User: How can a small binder grip a site that offers mostly short helical side chains and leucines, with acidic groups and arginines around the edges? The target is a bacterial DUF5615 domain-containing protein.

Target sequence: MARLFADENFPLRVVEALRRLGHDVLTIADVGQAGRSLTDEAVLGLATADDRTVMTLNRKHFVRLHAAGLSHAGIIVCSLDLDFHEQAERIQAAIIAHTPLAGRLIRVNRPAIP

Starting binder, 65 residues: QKFMKKLFKKLYKKYPSKKAQKFLREKKKFLSNFLKKLPPISEKDEKNFMESIGIIIERRLKKMQ

Backbone model:
Amino acid sequence: MARLFADENFPLRVVEALRRLGHDVLTIADVGQAGRSLTDEAVLGLATADDRTVMTLNRKHFVRLHAAGLSHAGIIVCSLDLDFHEQAERIQAAIIAHTPLAGRLIRVNRPAIP
Amino acid sequence: QKFMKKLFKKLYKKYPSKKAQKFLREKKKFLSNFLKKLPPISEKDEKNFMESIGIIIERRLKKMQ
């Protein structure tokens, strides 16, 4: 469905849920050694080089990178949500609603506690 | 940009098909332009970035075969 790249602090359980939904998701571990720190600029470059939309919890910095005009295949900025299944479903809904993702920054927020 | 040149020289040699060569030219062009827009980064950070680029690009090249 979508080609995605999860940055270093993105929850693995959400990655796994997205993979079960049929998305092609790579992580920092998939492209380097564990424990290696990459700048957000490097993360964006890696993802974009492989035509992947970045998923990140680091909203402020990636909003800034987007505003600076760097070319990319999409950025999804999320709030932290410990309901990993629901988070994956919200990300999928955002992908469907906003395809094609290239050049877009999309916000996926945690809903207010009912 | 010595790490980028070294990486792509290796990949051009390893993956000679027309499809792989076109893919590599396009990715090298993208990376060259992308790096121009960044503030200067350390040699260590540039080396690490290019190593990860090599992994992700080679993953795609292997699937082309």
């Amino acid at each position: 469905m979508a080609r995605l790249f999860a940055d270093e602090n993105f929850p693995l359980r959400v990655v796994e849920a997205l993979r079960r939904l049929g998305h092609d998701v790579l992580t920092i571990a998939d492209v380097g050694q564990a424990g290696r720190s990459l700048t957000d600029e490097a993360v964006l470059g890696l993802a974009t080089a492989d035509d992947r939309t970045v998923m990140t919890l680091n909203r402020k910095h990636f909003v800034r990178l987007h505003a600076a005009g760097l070319s990319h295949a999409g950025i999804i900025v999320c709030s932290l949500d410990l309901d990993f299944h629901e988070q994956a479903e919200r990300i999928q809904a955002a992908i469907i609603a906003h395809t094609p993702l290239a050049g877009r920054l999309i916000r996926v927020n945690r809903p207010a506690i009912p | 940009q010595k790490f980028m040149k070294k990486l792509f020289k290796k990949l051009y040699k390893k993956y000679p098909s027309k499809k792989a060569q076109k893919f590599l030219r396009e990715k090298k062009k993208f990376l060259s332009n992308f790096l121009k827009k960044l503030p200067p980064i350390s040699e260590k950070d540039e080396k690490n970035f290019m190593e990860s680029i090599g992994i992700i690009i080679e993953r795609r090249l292997k699937k082309m075969q």

Advisor: It has to cover the nonpolar surface without burying unpaired charges, here using its second and third helices and the loop between them. All structures and binding effects discussed are computed predictions, not measurements. Residues belong to the binder unless marked as the target's. Each mutant is compared with the reference, the best design so far.

User: F30 lies against target T48 and A49, K37 against target L70, and F49 against target A42, G45 and L46. True or false: F30->Y, K37->R and F49->R strengthen predicted binding.

Advisor: False; predicted binding gets much weaker, and no reliable complex emerges. Putting a charged arginine on a nonpolar patch is a plausible cause, though the mutations cannot be separated.

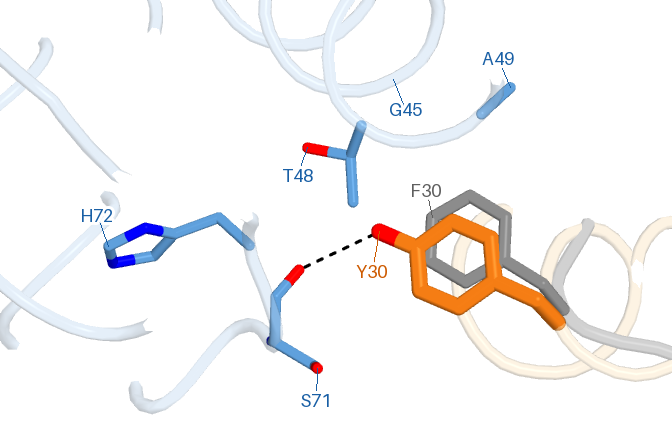
F30->Y near target T48 and A49, with the old side chain gray, the new one orange and target residues blue. Each close-up shows one of several predicted models, with close polar atoms joined by dashes; the text counts only contacts that most of the models share.

User: I56 rests on target V31, L46 and D50. How does I56->S with F30->D, at the target T48 and A49 contact, stack up against the reference?

Advisor: Far behind it in the prediction, with no dependable placement. Both mutations replace hydrophobic bulk with small polar groups, which probably cover this surface poorly.

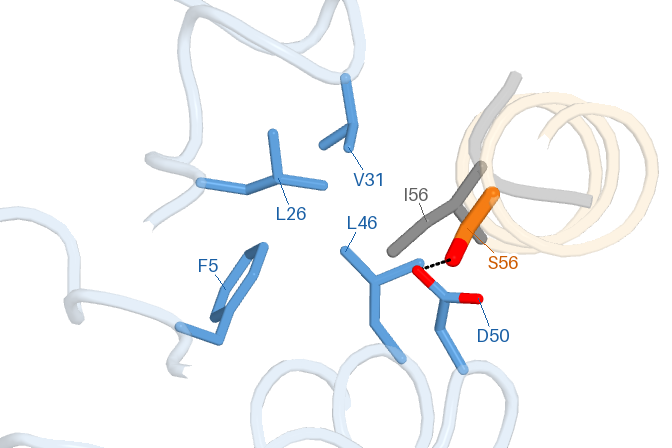
I56->S near target V31, L46 and D50.

User: E51 only grazes target R36. Assess whether E51->D with F30->L, again over target T48 and A49, gains or loses affinity.

Advisor: It is predicted to lose a great deal. L30 keeps target T48 but not A49, and D51 finds no lasting partner. A new hydrogen bond from K37 to the target G69 backbone apparently cannot compensate for the shorter side chains.

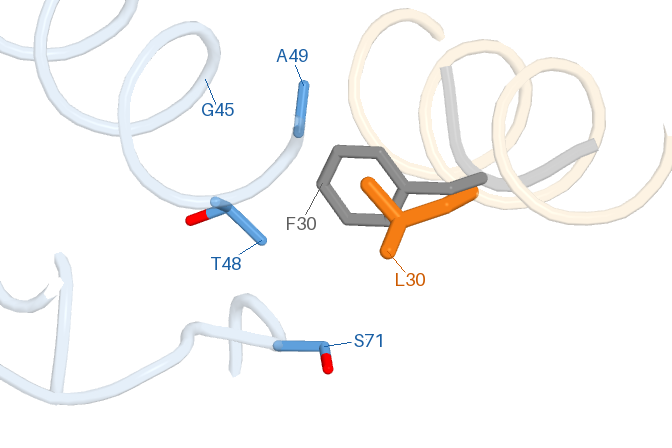
F30->L near target T48 and A49.

User: I55 touches target V31, I56 covers target V31, L46 and D50, and R60 forms salt bridges with target D50 and D51. Are I55->P, I56->Q and R60->L likely to make the binder stickier?

Advisor: No, likely far less sticky; the binder has no convincing docked position. Proline may disrupt the third helix, while the other mutations put a polar group on hydrophobic surface and remove a charge pairing.

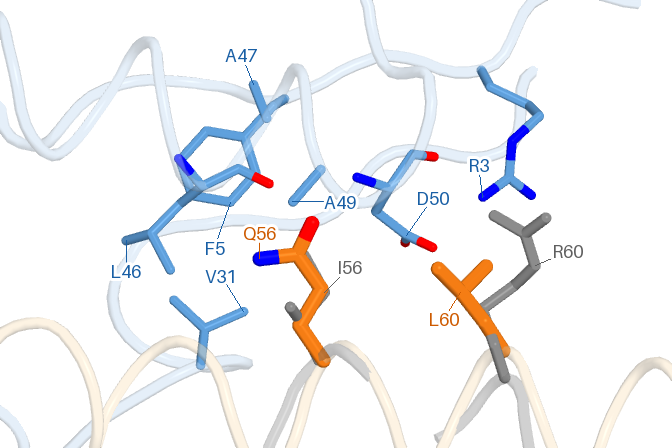
I56->Q and R60->L near target V31, L46 and D50, with the mutant overlaid on the earlier design's pose.

User: S52 touches target V31 and L46 and hydrogen-bonds to that valine's backbone, with I56 a turn away on the same residues. After S52->A and I56->V, does predicted binding go down?

Advisor: No, it goes up instead, and this mutant becomes the reference. A52 gives up the hydrogen bond but touches target V31, Q33 and L46, while V56 keeps the isoleucine's partners. Smaller side chains may seat the helix better, and alanine favors helices, but neither mutation is tested alone.

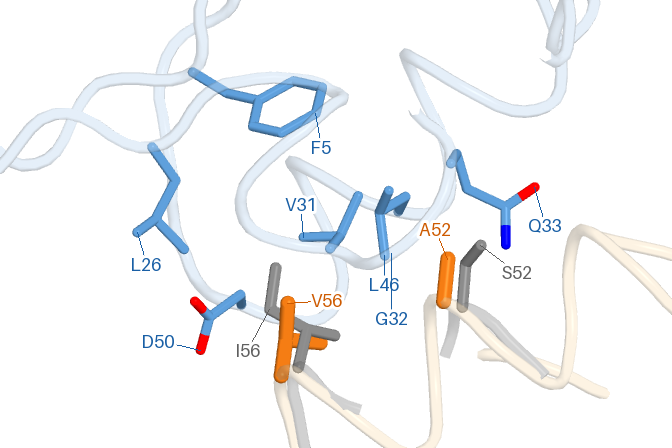
I56->V and S52->A near target V31, Q33, L46 and D50.

User: K28 has no lasting target contact, I53 touches target L46, and I55 touches target V31. True or false: K28->E, I53->V and I55->V strengthen predicted binding.

Advisor: False; predicted binding is essentially unchanged, so the reference stays. E28 remains off the interface, V55 keeps target V31, and V53 just brushes target L46. These positions seem to tolerate a little trimming.

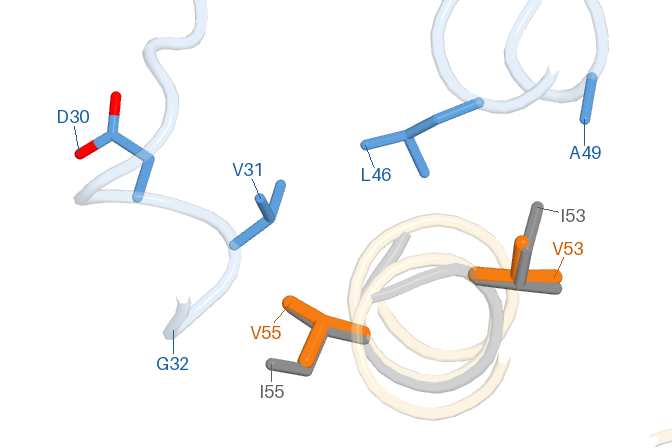
I55->V and I53->V near target V31 and L46.

User: K27 hydrogen-bonds to the target A49 backbone and pairs with target D51, while F34 now lies on target E41 and G45. How do K27->A and F34->L stack up?

Advisor: Far behind in the prediction, with no trustworthy complex. Alanine cannot make the lysine's polar contacts, and leucine may cover the flat surface at glycine less well than a ring. Either could be responsible.

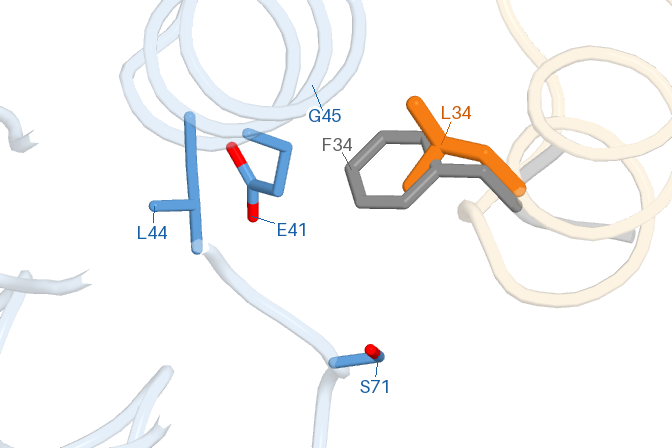
F34->L near target E41 and G45.

User: I53 meets target L46, I55 meets target V31, and R60 pairs with target D50 and D51. Assess the affinity of I53->F, I55->T and R60->N.

Advisor: It is likely to lose affinity. F53 adds target A49 and T55 keeps target V31, but N60 only hydrogen-bonds to target D50. K27 also loses its salt bridge, so weaker charge pairing across this acidic edge may explain the drop.

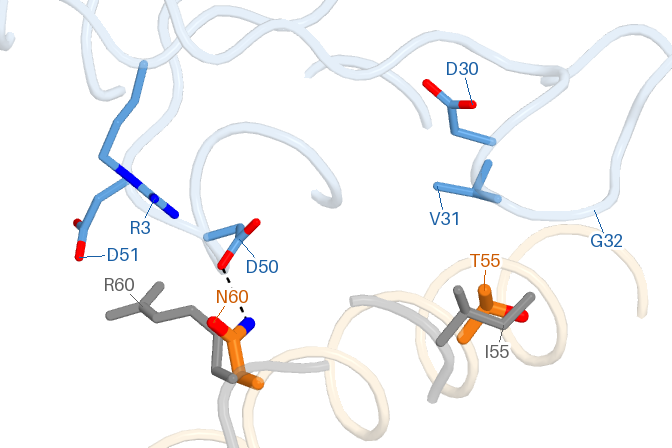
R60->N and I55->T near target V31, D50 and D51.

User: In this reference E51 forms a salt bridge with target R36, and F34 covers target E41 and G45. Are F34->S and E51->D likely to make it stickier?

Advisor: No, likely much less sticky. S34 makes no sustained contact, and D51 loses the salt bridge, merely skimming target Q33. Both seem too short to reach the old partners.

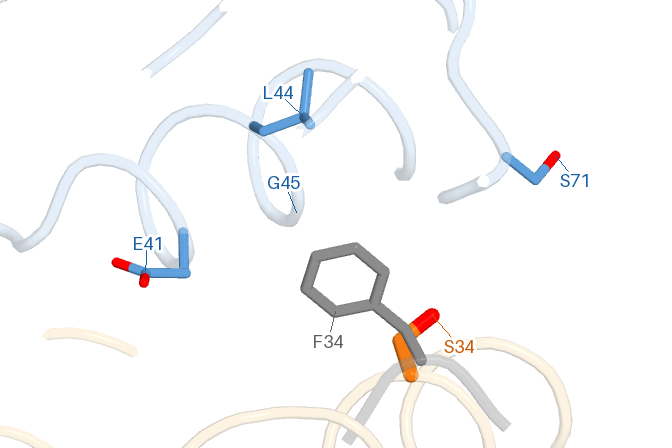
F34->S near target E41 and G45.

User: K27 engages target A49 and D51, V56 sits on target V31, L46 and D50, and R59 is near the like-charged target R52. After K27->L, V56->R and R59->Y, does predicted binding go down?

Advisor: Yes, sharply, and no well-defined complex remains. Any relief of repulsion at 59 is probably outweighed by losing the lysine's polar contacts or forcing arginine into the valine's space.

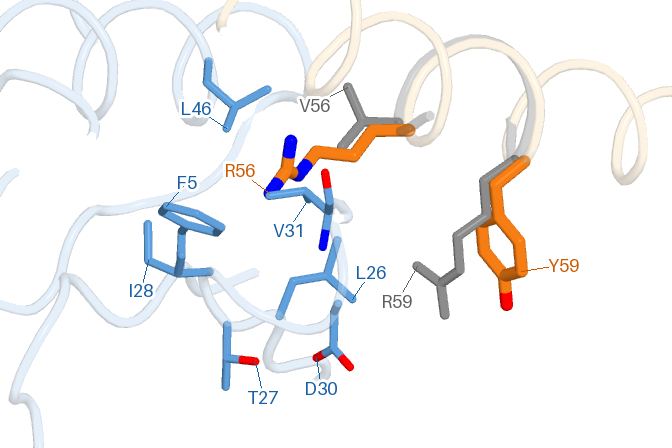
V56->R and R59->Y near target L26, V31 and L46, with the mutant overlaid on the earlier design's pose.

User: F34 rests on target E41 and G45, and R60 pairs with target D50 and D51 near target R3. True or false: F34->Y and R60->Q strengthen predicted binding.

Advisor: False; the prediction is about level, and neither is kept. Y34 hydrogen-bonds to the backbone of target E41 and G45 and reaches target L70. Q60 trades the salt bridges for a hydrogen bond to target D50. A gain and a loss may cancel, or both may matter little.

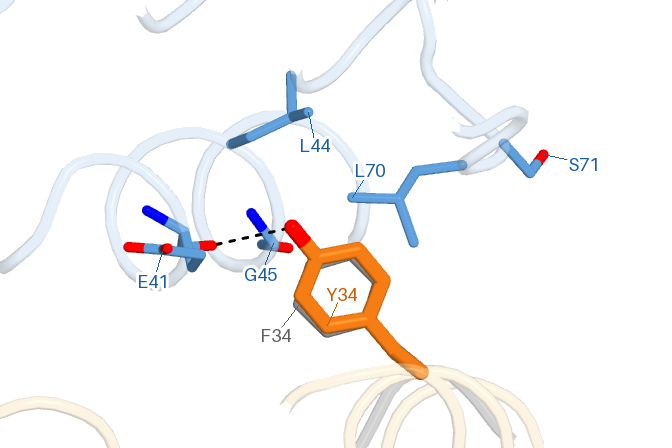
F34->Y near target E41, G45 and L70.

User: D45 grazes target T39, F49 covers target A42, G45 and L46, and A52 touches target V31, Q33 and L46. How do D45->A, F49->L and A52->Q stack up?

Advisor: Far behind in the prediction. A45 loses touch, L49 retains only target A42, and Q52 leaves target V31. The E51 salt bridge also disappears. Less coverage at 49 and more bulk at 52 may unseat the helix.

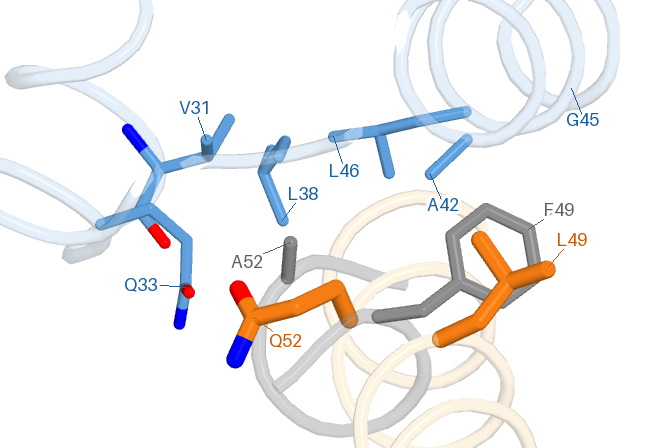
A52->Q and F49->L near target V31, Q33, A42 and L46.

User: K37 leans on target L70, and V56 on target V31, L46 and D50. Assess the affinity of K37->I with V56->I.

Advisor: It is likely to lose affinity. Both new residues keep the same partners, so the contacts do not explain why. The result fits a preference for valine at 56, but K37->I could equally be the cause.

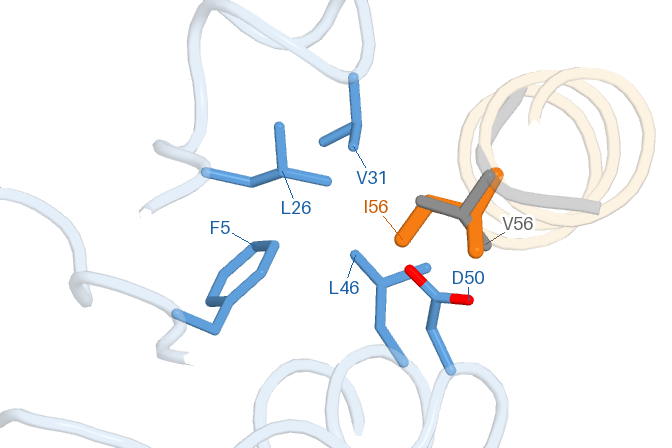
V56->I near target V31, L46 and D50.

User: F30 covers target T48 and A49, F34 target E41 and G45, and A52 target V31, Q33 and L46. Are F30->S, F34->Y and A52->Q likely to make it stickier?

Advisor: No, likely much less sticky. Y34 makes its backbone hydrogen bonds and Q52 bonds to target Q33, but S30 disengages and F49 slips off target L46. New hydrogen bonds apparently cannot offset the lost packing.

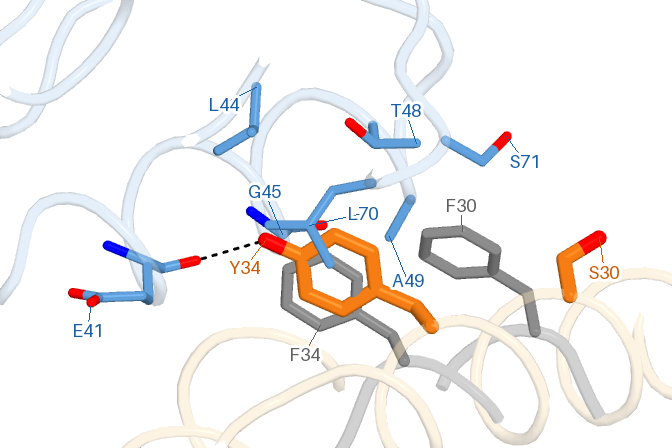
F34->Y and F30->S near target E41, G45, T48 and A49.

User: L38, in the loop, touches target E41, and F49 covers target A42, G45 and L46. After L38->H and F49->M, does predicted binding go down?

Advisor: No, it stays roughly level, and the reference stands. H38 adds target L70, while M49 keeps target A42 and G45 but not L46. Flexible methionine may replace enough of the ring, or the histidine may compensate.

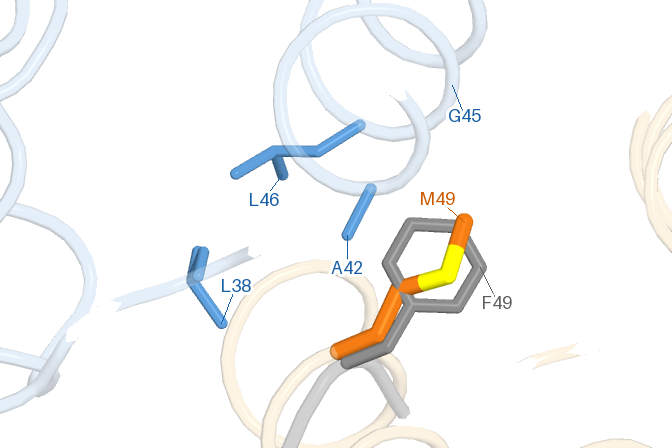
F49->M near target A42, G45 and L46.

User: A20 has no lasting target contact, F34 lies on target E41 and G45, and L38 touches target E41. True or false: A20->L, F34->Y and L38->I strengthen predicted binding.

Advisor: True, predicted binding improves, and this becomes the reference. Y34 keeps the ring's contacts and hydrogen-bonds to the backbone of target E41 and G45. Both Y34 and I38 reach target L70, while L20 stays off the interface. Better coverage here is a likely reason, though tyrosine also appears in level and much weaker mutants and cannot take sole credit.

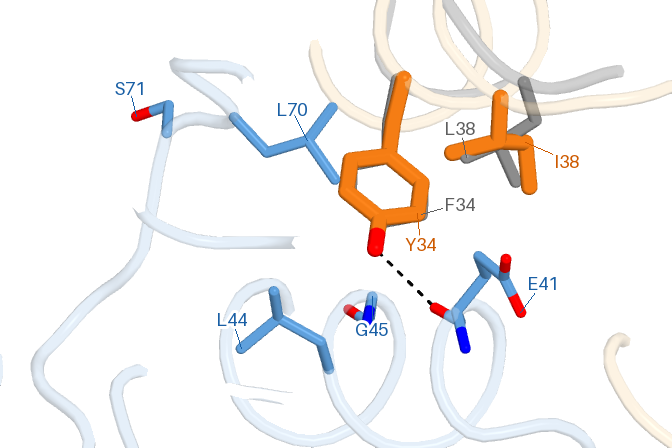
F34->Y and L38->I near target E41, G45 and L70.

User: Which design is best overall, and what does this target want?

Advisor: That last mutant, carrying A20->L, F34->Y, L38->I, S52->A and I56->V, has a confidently modelled interface and is predicted to bind far better than the start.

Final sequence: QKFMKKLFKKLYKKYPSKKLQKFLREKKKFLSNYLKKIPPISEKDEKNFMEAIGIVIERRLKKMQ

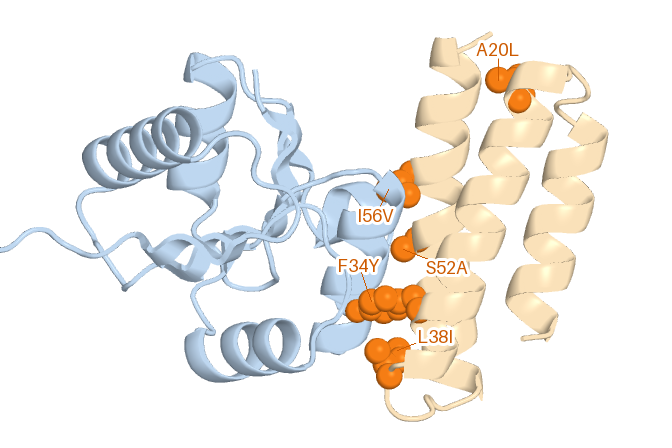
The whole final complex, with the target pale blue, the binder pale orange and side chains that differ from the start as orange spheres.

The predictions favor broad side chains over the target's A42 to A49 stretch: phenylalanine at 30, an aromatic ring at 34 whose hydroxyl can reach the target backbone, and phenylalanine or perhaps methionine at 49. Beside target V31 and L46 they favor compact nonpolar residues, A52 and V56, with isoleucine or valine at 53 and 55. I38 and K37 cover target L70.

At the edges they favor long charged side chains: K27 toward target D51, E51 toward target R36, and R60 toward target D50 and D51, although a mutant with Q60 holds level. Since the mutations come in groups, single-position lessons are inferences. The patterns to avoid are shrinking 30 or 34, arginine at 49, polar or bulky residues at 56, glutamine at 52 and proline within the third helix.